# Antibody mutations at the interface with protein aardvark

The target is protein aardvark from Phytophthora, possibly a single domain of it.

Target sequence: MTETNRQRILDANGIDAVLSAMQAFPQHSGVQKRSCWALLTLAGSDLMCDNIAMRGGLGAIIAAMLNCPADEHVQHYGSWALVNLLSGTERLQNFARREGVQEIAQAAHACFPEHEGIQEKTLEILRLLG

Starting antibody Fv, with heavy (HC) and light (LC) chains each numbered sequentially: VH: QVQLQESGPGLVAPSQSLSITCTVSGFSSIVNSDNWVRQPPGKGLEWLGMIVPLNITMYNSALKSRLSISKDNSKSQVFLKMNSLHTDDTARYYCARLENPSSEYWGQGTTLTVSS VL: DIVLTQSPASLSASVGETVTITCRASGNIESRLAWYQQKQGKSPQLLVYSASKLADGVPSRFSGSGSGTQYSLKINSLQPEDFGSYYCQHRYGNPRTFGGGTKLEIK

This is the structural model for those sequences.
């Protein structure tokens, strides 16, 4: 994602543009990894996390991780974005439990045992949802 | 503490299918990968594939079309199936469980001979 | 797929000597390299993970090093029980692959 494109994603409807790309190309690991990265960088404040969640971002990240289980960038950026979105709100944590995010975190953790970022973020997800 | 035991048919004819069971005993974390590795006589190790939570599987690229890995958590068993056997599939087949980067448990392996 | 090239293919050394085995990866594996020992007729055993960290119970005479595409396993002060074959394996992405192995014979 270029600096100019990142700025436009941060505009009033930039979240919707990212989510639309994810829905249009669900099996394209390049799109999914860049989209997870974009959502991760946007998830820097409680307001932005709420905005991402209201627009269906949690579900989109879940789908990305399920569709691209072998892509370490999707798993790393996706799990990191999940940590940011799940921190501080019980409602999103309950939704994540129902959608099987614990199992998604366990799968990423098992698949990339020596990826420090994935290990850290997946364990944090399991802590938040435990 | 964790112990793995492979069991399989021993001898199979070419073109038939192989099914090997890995039985895991002892305490084991639910966050792990179960791997299959084979070793032809006098040769090196070959990773065949693995299964992780959500039954997500990954396979050796050259063998992918002939392999299937599955598990039954209620019985603590992991299964390897291989179709369309060739004589060069003759090897010792191992299962291994990686619980964390520093802790990996191996079965003793079971020998498969593919011969007409 | 990442190809791992081990050298030497075989090696003879005396008890008390220090030996080094190398593993070269066809692409950057970010230090996600494991070393295994396999004694004659036995299952492989993990020695080193993450290029340089010792697995549980492994004697300190074993050490791993390297980064990027170039990795080494060093065995100081060889003991008779170190005889066997040694394999590197990467855990960088999938599929996982093993090196071709190094057979260590102790004289």
């Amino acid at each position: 994602m270029t600096e100019t494109n990142r700025q436009r994603i941060l505009d009033a409807n930039g979240i919707d543009a990212v989510l639309s790309a994810m829905q249009a190309f669900p099996q394209h690991s390049g799109v999914q990894k860049r989209s997870c990265w974009a959502l991760l960088t946007l998830a820097g404040s409680d307001l932005m996390c709420d905005n991402i969640a209201m627009r269906g971002g949690l579900g989109a990240i879940i789908a990305a991780m399920l569709n691209c289980p072998a892509d370490e960038h999707v798993q790393h950026y996706g799990s990191w974005a999940l940590v940011n979105l799940l921190s501080g709100t019980e409602r999103l944590q309950n939704f994540a439990r129902r959608e099987g995010v614990q199992e998604i975190a366990q799968a990423a953790h098992a698949c990339f045992p020596e990826h420090e970022g994935i290990q850290e973020k997946t364990l944090e997800i399991l802590r938040l949802l435990g | 503490q964790v112990q793995l035991q492979e069991s399989g048919p021993g001898l199979v004819a070419p073109s038939q299918s192989l099914s090997i069971t890995c039985t895991v005993s002892g305490f084991s974390s639910i966050v792990n990968s179960d791997n299959w590795v084979r070793q032809p006589p006098g040769k090196g190790l070959e990773w065949l594939g693995m299964i992780v939570p959500l039954n997500i599987t990954m396979y050796n690229s050259a063998l992918k079309s002939r392999l299937s890995i599955s598990k039954d958590n209620s019985k603590s068993q992991v299964f390897l199936k291989m179709n369309s056997l060739h004589t060069d599939d003759t090897a010792r087949y191992y299962c291994a469980r990686l619980e964390n980067p520093s802790s990996e448990y191996w079965g003793q392996g079971t020998t498969l001979t593919v011969s007409s | 797929d990442i190809v791992l090239t081990q050298s030497p293919a075989s090696l003879s050394a005396s008890v008390g000597e220090t030996v080094t085995i190398t593993c070269r990866a066809s692409g950057n594996i970010e230090s996600r390299l494991a070393w295994y020992q396999q004694k004659q007729g036995k299952s492989p055993q993990l020695l080193v993970y993450s290029a340089s960290k010792l697995a549980d119970g492994v004697p300190s005479r074993f050490s791993g090093s390297g980064s990027g595409t170039q990795y080494s396993l060093k065995i100081n002060s060889l003991q008779p029980e170190d005889f066997g074959s040694y394999y590197c394996q990467h855990r960088y992405g999938n599929p996982r692959t093993f090196g071709g192995g190094t057979k260590l014979e102790i004289k």

Nothing here comes from a binding experiment; every structure and effect is predicted.

## The heavy-chain loops

If we introduce HC V31Y, V52L and P53N into the starting design, should we expect it to improve? No, expect a decline. HC Y31 keeps the valine's packing on target Q106 and H109 and adds L126, while HC L52 trades target A107 for C111. HC N53 hydrogen-bonds to target Q106 but gives up the proline's packing on Q106 and A107. Losing cover over that helix may outweigh the gains, though no mutation is tested alone.

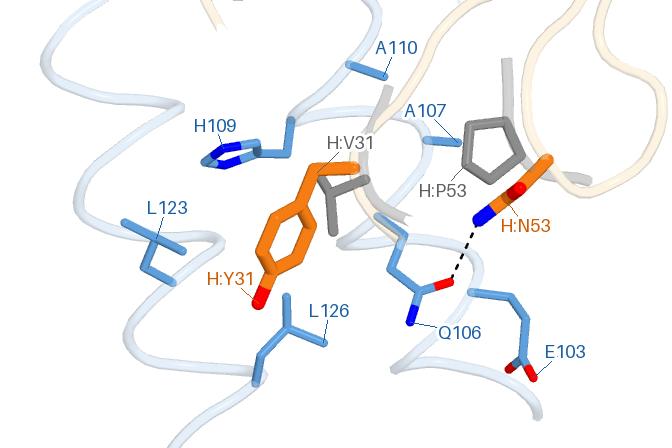
HC V31Y and P53N near target Q106, A107, H109 and L126, with old side chains gray, new ones orange and target residues blue. These views use one predicted model apiece and draw its polar contacts as dashes; some don't hold up in repeat predictions, and the text doesn't count them.

Suppose the current lead, still the starting design, acquires HC L98T and P101L: which way does binding move? Sharply downward, most likely. Both original CDR-H3 residues rest against target P113. The shorter HC T98 has no lasting contact, while HC L101 keeps P113 and reaches E114. A leucine may crowd this loop, but the contacts hardly explain so large a drop.

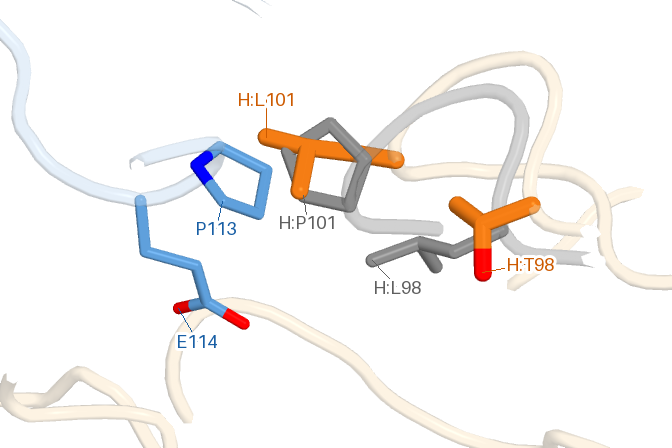
HC P101L and L98T beside target P113 and E114.

Do HC I30Q, P53N and P101N damage the interface? Yes, binding likely suffers. HC Q30 only grazes target Q106, where isoleucine packed. HC N53 keeps A107, loses packing on Q106 and hydrogen-bonds to the target backbone at E103 and A107; HC N101 keeps P113 and bonds to its backbone. Polar groups must shed water to make such bonds, which may cost more than it returns.

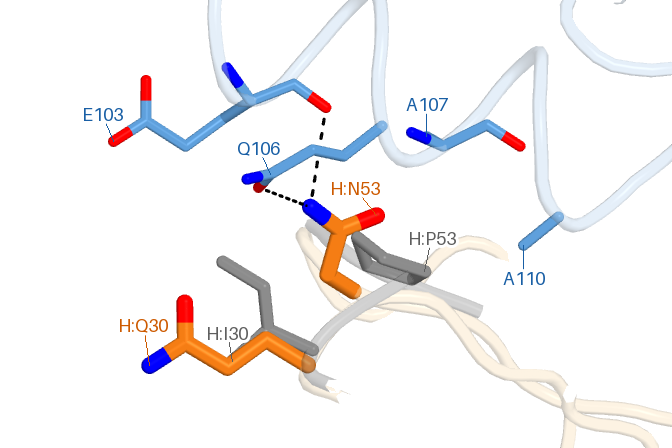
HC P53N and I30Q near target E103, Q106 and A107.

## CDR-L1, CDR-H1 and CDR-H2

Will HC S33N with LC R32S let the binder engage the target more strongly? No, far less strongly, by prediction. LC R32 forms a salt bridge with target E72 and lies against E114 and H115; serine merely brushes E114. HC N33 gains packing and a backbone hydrogen bond at target A110, though HC V31 leaves H109. Removing a positive charge from this acidic patch is the likeliest cause.

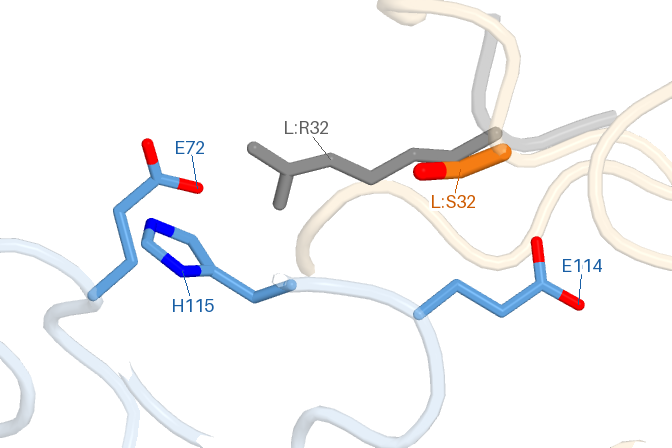
LC R32S with target E72, E114 and H115.

Should we expect improvement from HC P53L and LC R32F? No, expect a steep decline. The mutant cannot be placed reliably on the target, so its contacts are unknown. Phenylalanine cannot replace the salt bridge to target E72, and leucine may be too large where the proline meets Q106 and A107. Either could be responsible.

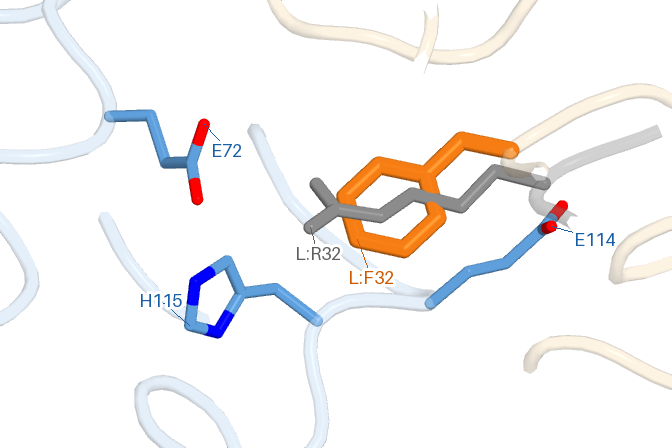
LC R32F with target E72, E114 and H115.

If the current lead takes on HC I30S, P53I and L54T, where does binding go? Far downward, most likely, and the binding mode becomes uncertain. The original residues cover target E103, I104, Q106 and A107 along one helix. Serine and threonine offer less nonpolar surface, while branched isoleucine may fit poorly in the proline's place.

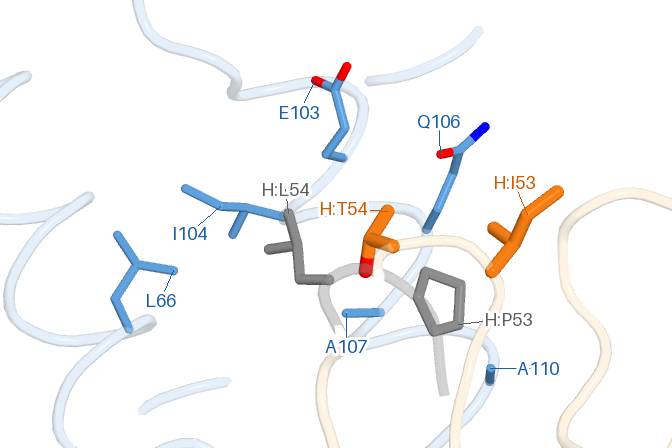
HC L54T and P53I near target E103, I104, Q106 and A107.

## Around the target's C111 and E114

Do LC R91Y and Y92S harm the interface? Yes, binding likely suffers badly, and no dependable pose emerges. In the current lead, LC R91 packs against target E114 and forms a salt bridge with it, whereas LC Y92 only skims E72. Neutral tyrosine cannot pair with the glutamate's charge, making the arginine's loss the stronger suspect.

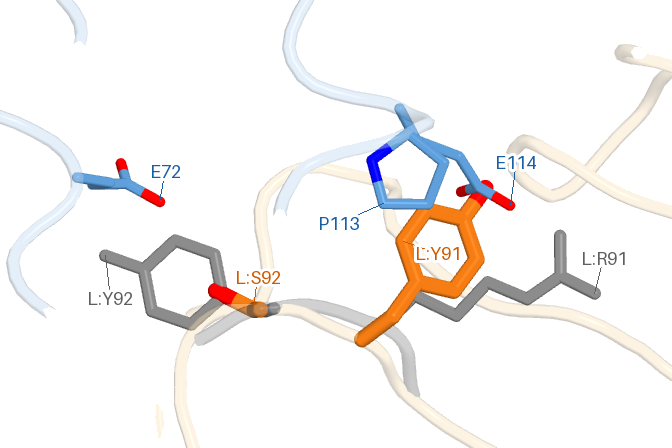
LC R91Y and Y92S, laid onto the earlier design's pose, with target E72, P113 and E114.

Will HC P101F and LC R96K strengthen the hold on the target? No, the predicted hold is much weaker. HC F101 still meets target P113, but HC L98 no longer does. LC R96 hydrogen-bonds to the backbone of target C111, which lysine scarcely reaches. Lysine preserves the charge, so arginine's reach and shape may matter, as may the phenylalanine's bulk.

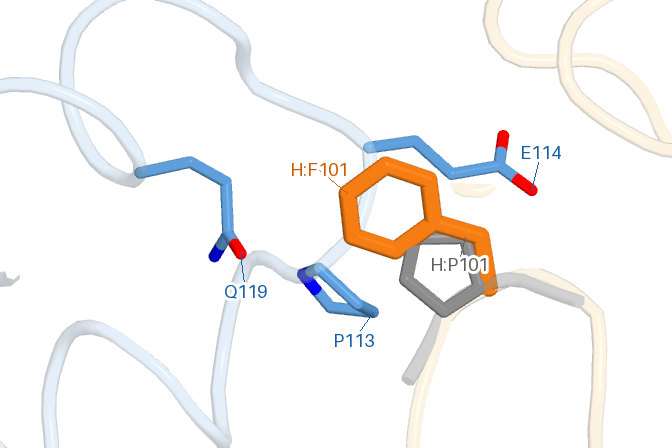
HC P101F near target P113, E114 and Q119.

If we introduce HC P53G and LC S31T, should the binder improve? No, expect a large decline, with no trustworthy placement. LC S31 has only a glancing contact with target E114. Glycine removes the side chain that lies on target Q106 and A107 and may loosen CDR-H2, although the threonine's part cannot be separated out.

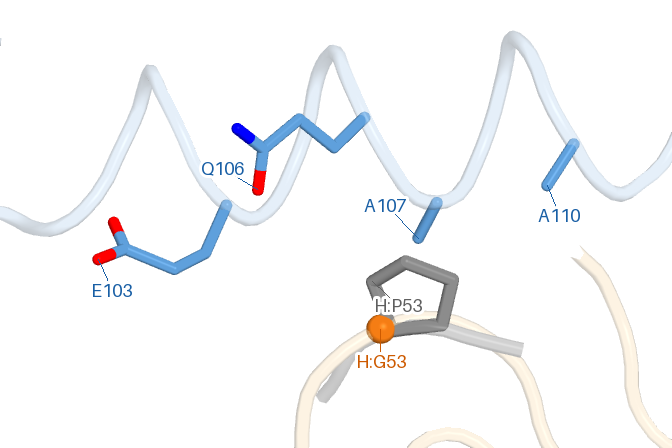
HC P53G beside target E103, Q106, A107 and A110.

With HC M50Y and M58E, which direction does binding move? Probably nowhere, and the current lead is kept. Both methionines pack on target C111, and HC M58 also on A70. Their replacements make only faint contact, but HC V52 picks up target C111 and HC L54 picks up A107. These neighbours may make up the loss.

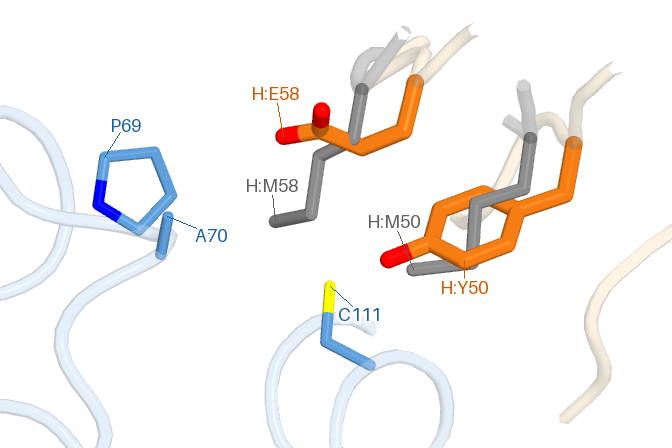
HC M58E and M50Y near target P69, A70 and C111.

Do LC S50H and R91Q damage the interface? Yes, binding likely suffers severely, and the modelled pose is unreliable. Both positions hold target E114: LC S50 in CDR-L2 through a backbone hydrogen bond, LC R91 through its salt bridge. Glutamine lacks the charge, as tyrosine did, and histidine may crowd the same glutamate.

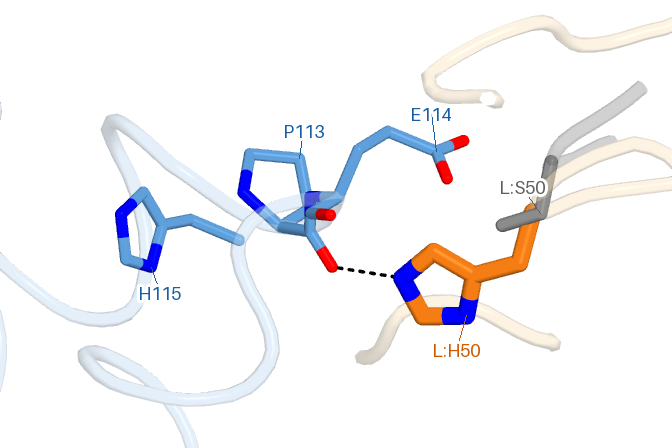
LC S50H with target P113, E114 and H115.

## The heavy-chain loops and CDR-L3

Will HC P53A and P101A let the binder engage more strongly? Yes, more strongly in the prediction, and this mutant becomes the current lead. HC A53 keeps the proline's packing on target Q106 and A107, while HC A101 keeps P113 and adds E114. HC V52 gains target C111, but it does so in poorer mutants too. Alanine may suit both sites by keeping a nonpolar contact without bulk or proline's backbone constraint; neither change is isolated.

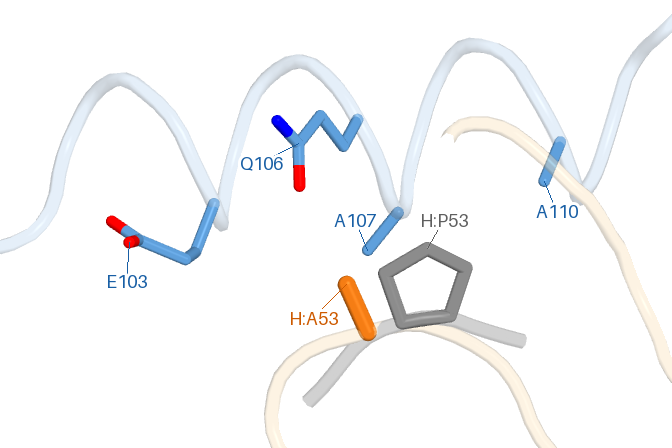
HC P53A beside target E103, Q106, A107 and A110.

Should we expect HC N32R and LC R91Y to improve this new lead? No, expect a major decline, with no credible pose. HC N32 barely reaches target A110, and arginine brings bulk and charge to that spot. LC Y91 again forfeits the salt bridge to target E114. Every mutant lacking LC R91 fares very poorly, which points to that bridge, though each carries a second mutation.

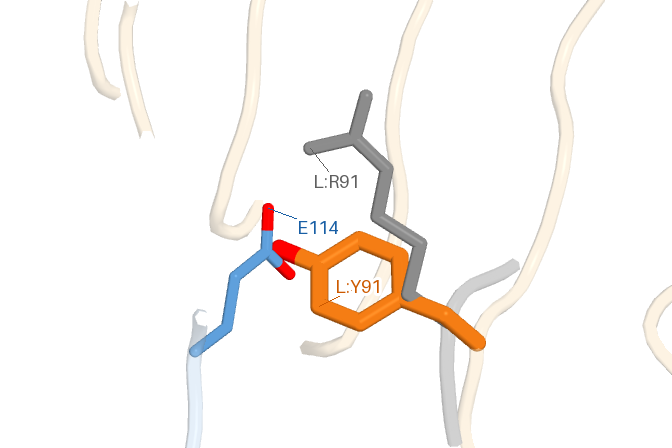
LC R91Y, laid onto the earlier design's pose, beside target E114.

If the current lead acquires HC M58F and L98Q, which way does binding move? Upward, most likely, and both are carried forward. HC F58 packs on target A70 and C111 but drops the methionine's contact with P69. HC L98 has no stable contact in the lead, whereas glutamine reaches target P113. LC R96 loses its hydrogen bond to target C111. A rigid ring may suit this nonpolar patch, but the mixed changes do not fully explain the gain.

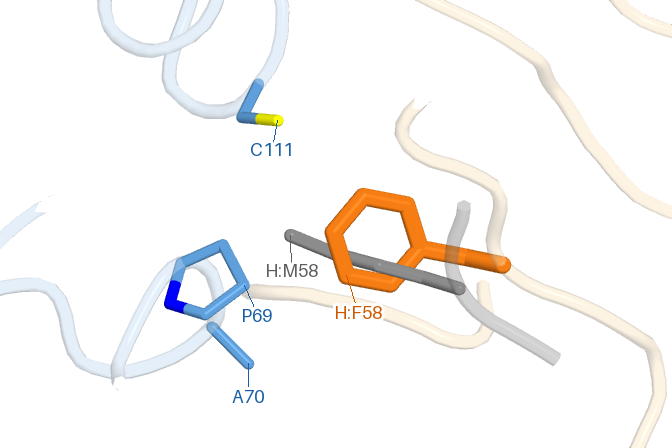
HC M58F with target P69, A70 and C111.

Do HC N32Y, LC N94P and LC P95F harm the interface? No, they likely benefit binding, and all are kept. LC P94 settles against target A70, C111 and F112, where asparagine only grazed C111. HC Y32 remains marginal at target A110, and LC F95, like the proline before it, makes no persistent contact. LC R96 now hydrogen-bonds to the target backbone at A110 and C111, and HC A53 adds E103. Moving the proline may reshape CDR-L3 to fit this nonpolar patch, though the credit belongs to the set.

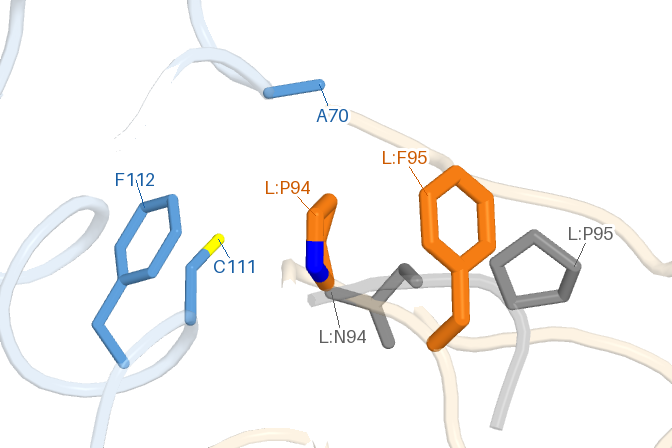
LC N94P and P95F near target A70, C111 and F112.

## What the target wants from a binder

The best design overall carries HC N32Y, P53A, M58F, L98Q and P101A with LC N94P and P95F. It is predicted to bind far better than the start, with a confidently modelled interface.

Final sequence: VH: QVQLQESGPGLVAPSQSLSITCTVSGFSSIVYSDNWVRQPPGKGLEWLGMIVALNITFYNSALKSRLSISKDNSKSQVFLKMNSLHTDDTARYYCARQENASSEYWGQGTTLTVSS VL: DIVLTQSPASLSASVGETVTITCRASGNIESRLAWYQQKQGKSPQLLVYSASKLADGVPSRFSGSGSGTQYSLKINSLQPEDFGSYYCQHRYGPFRTFGGGTKLEIK

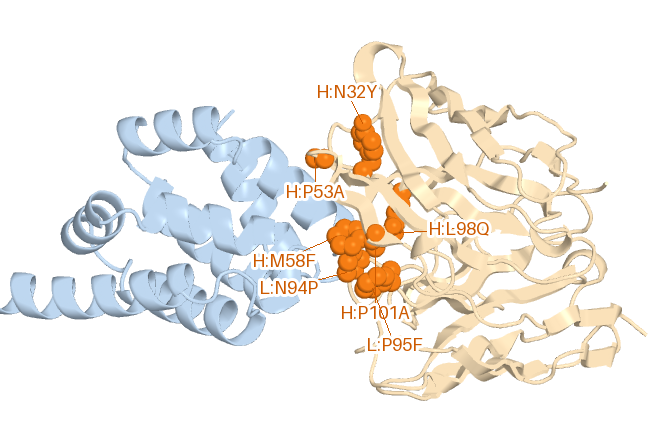
The final complex, with the target pale blue, the binder pale orange and side chains that differ from the start as orange spheres.

Along the target helix from E103 to C111, the predictions favor modest nonpolar side chains: HC V31, V52, A53 and L54. They also favor HC A101 against target P113 and E114. The patch formed by target P69, A70, C111 and F112 takes nonpolar cover from HC M50, I56 and F58 and LC P94, although HC 50 and 58 tolerate some change.

On the acidic side, the predictions favor keeping LC R32 for target E72, and LC R91 and S50 for E114. LC R96 supplies hydrogen bonds to the target backbone at A110 and C111.

They disfavor replacing those arginines, even with lysine at LC 96. They also disfavor glycine, asparagine or larger aliphatic residues at HC 53, and bulky or polar residues at HC 101. Because every mutant combines mutations, these preferences are inferences about each position.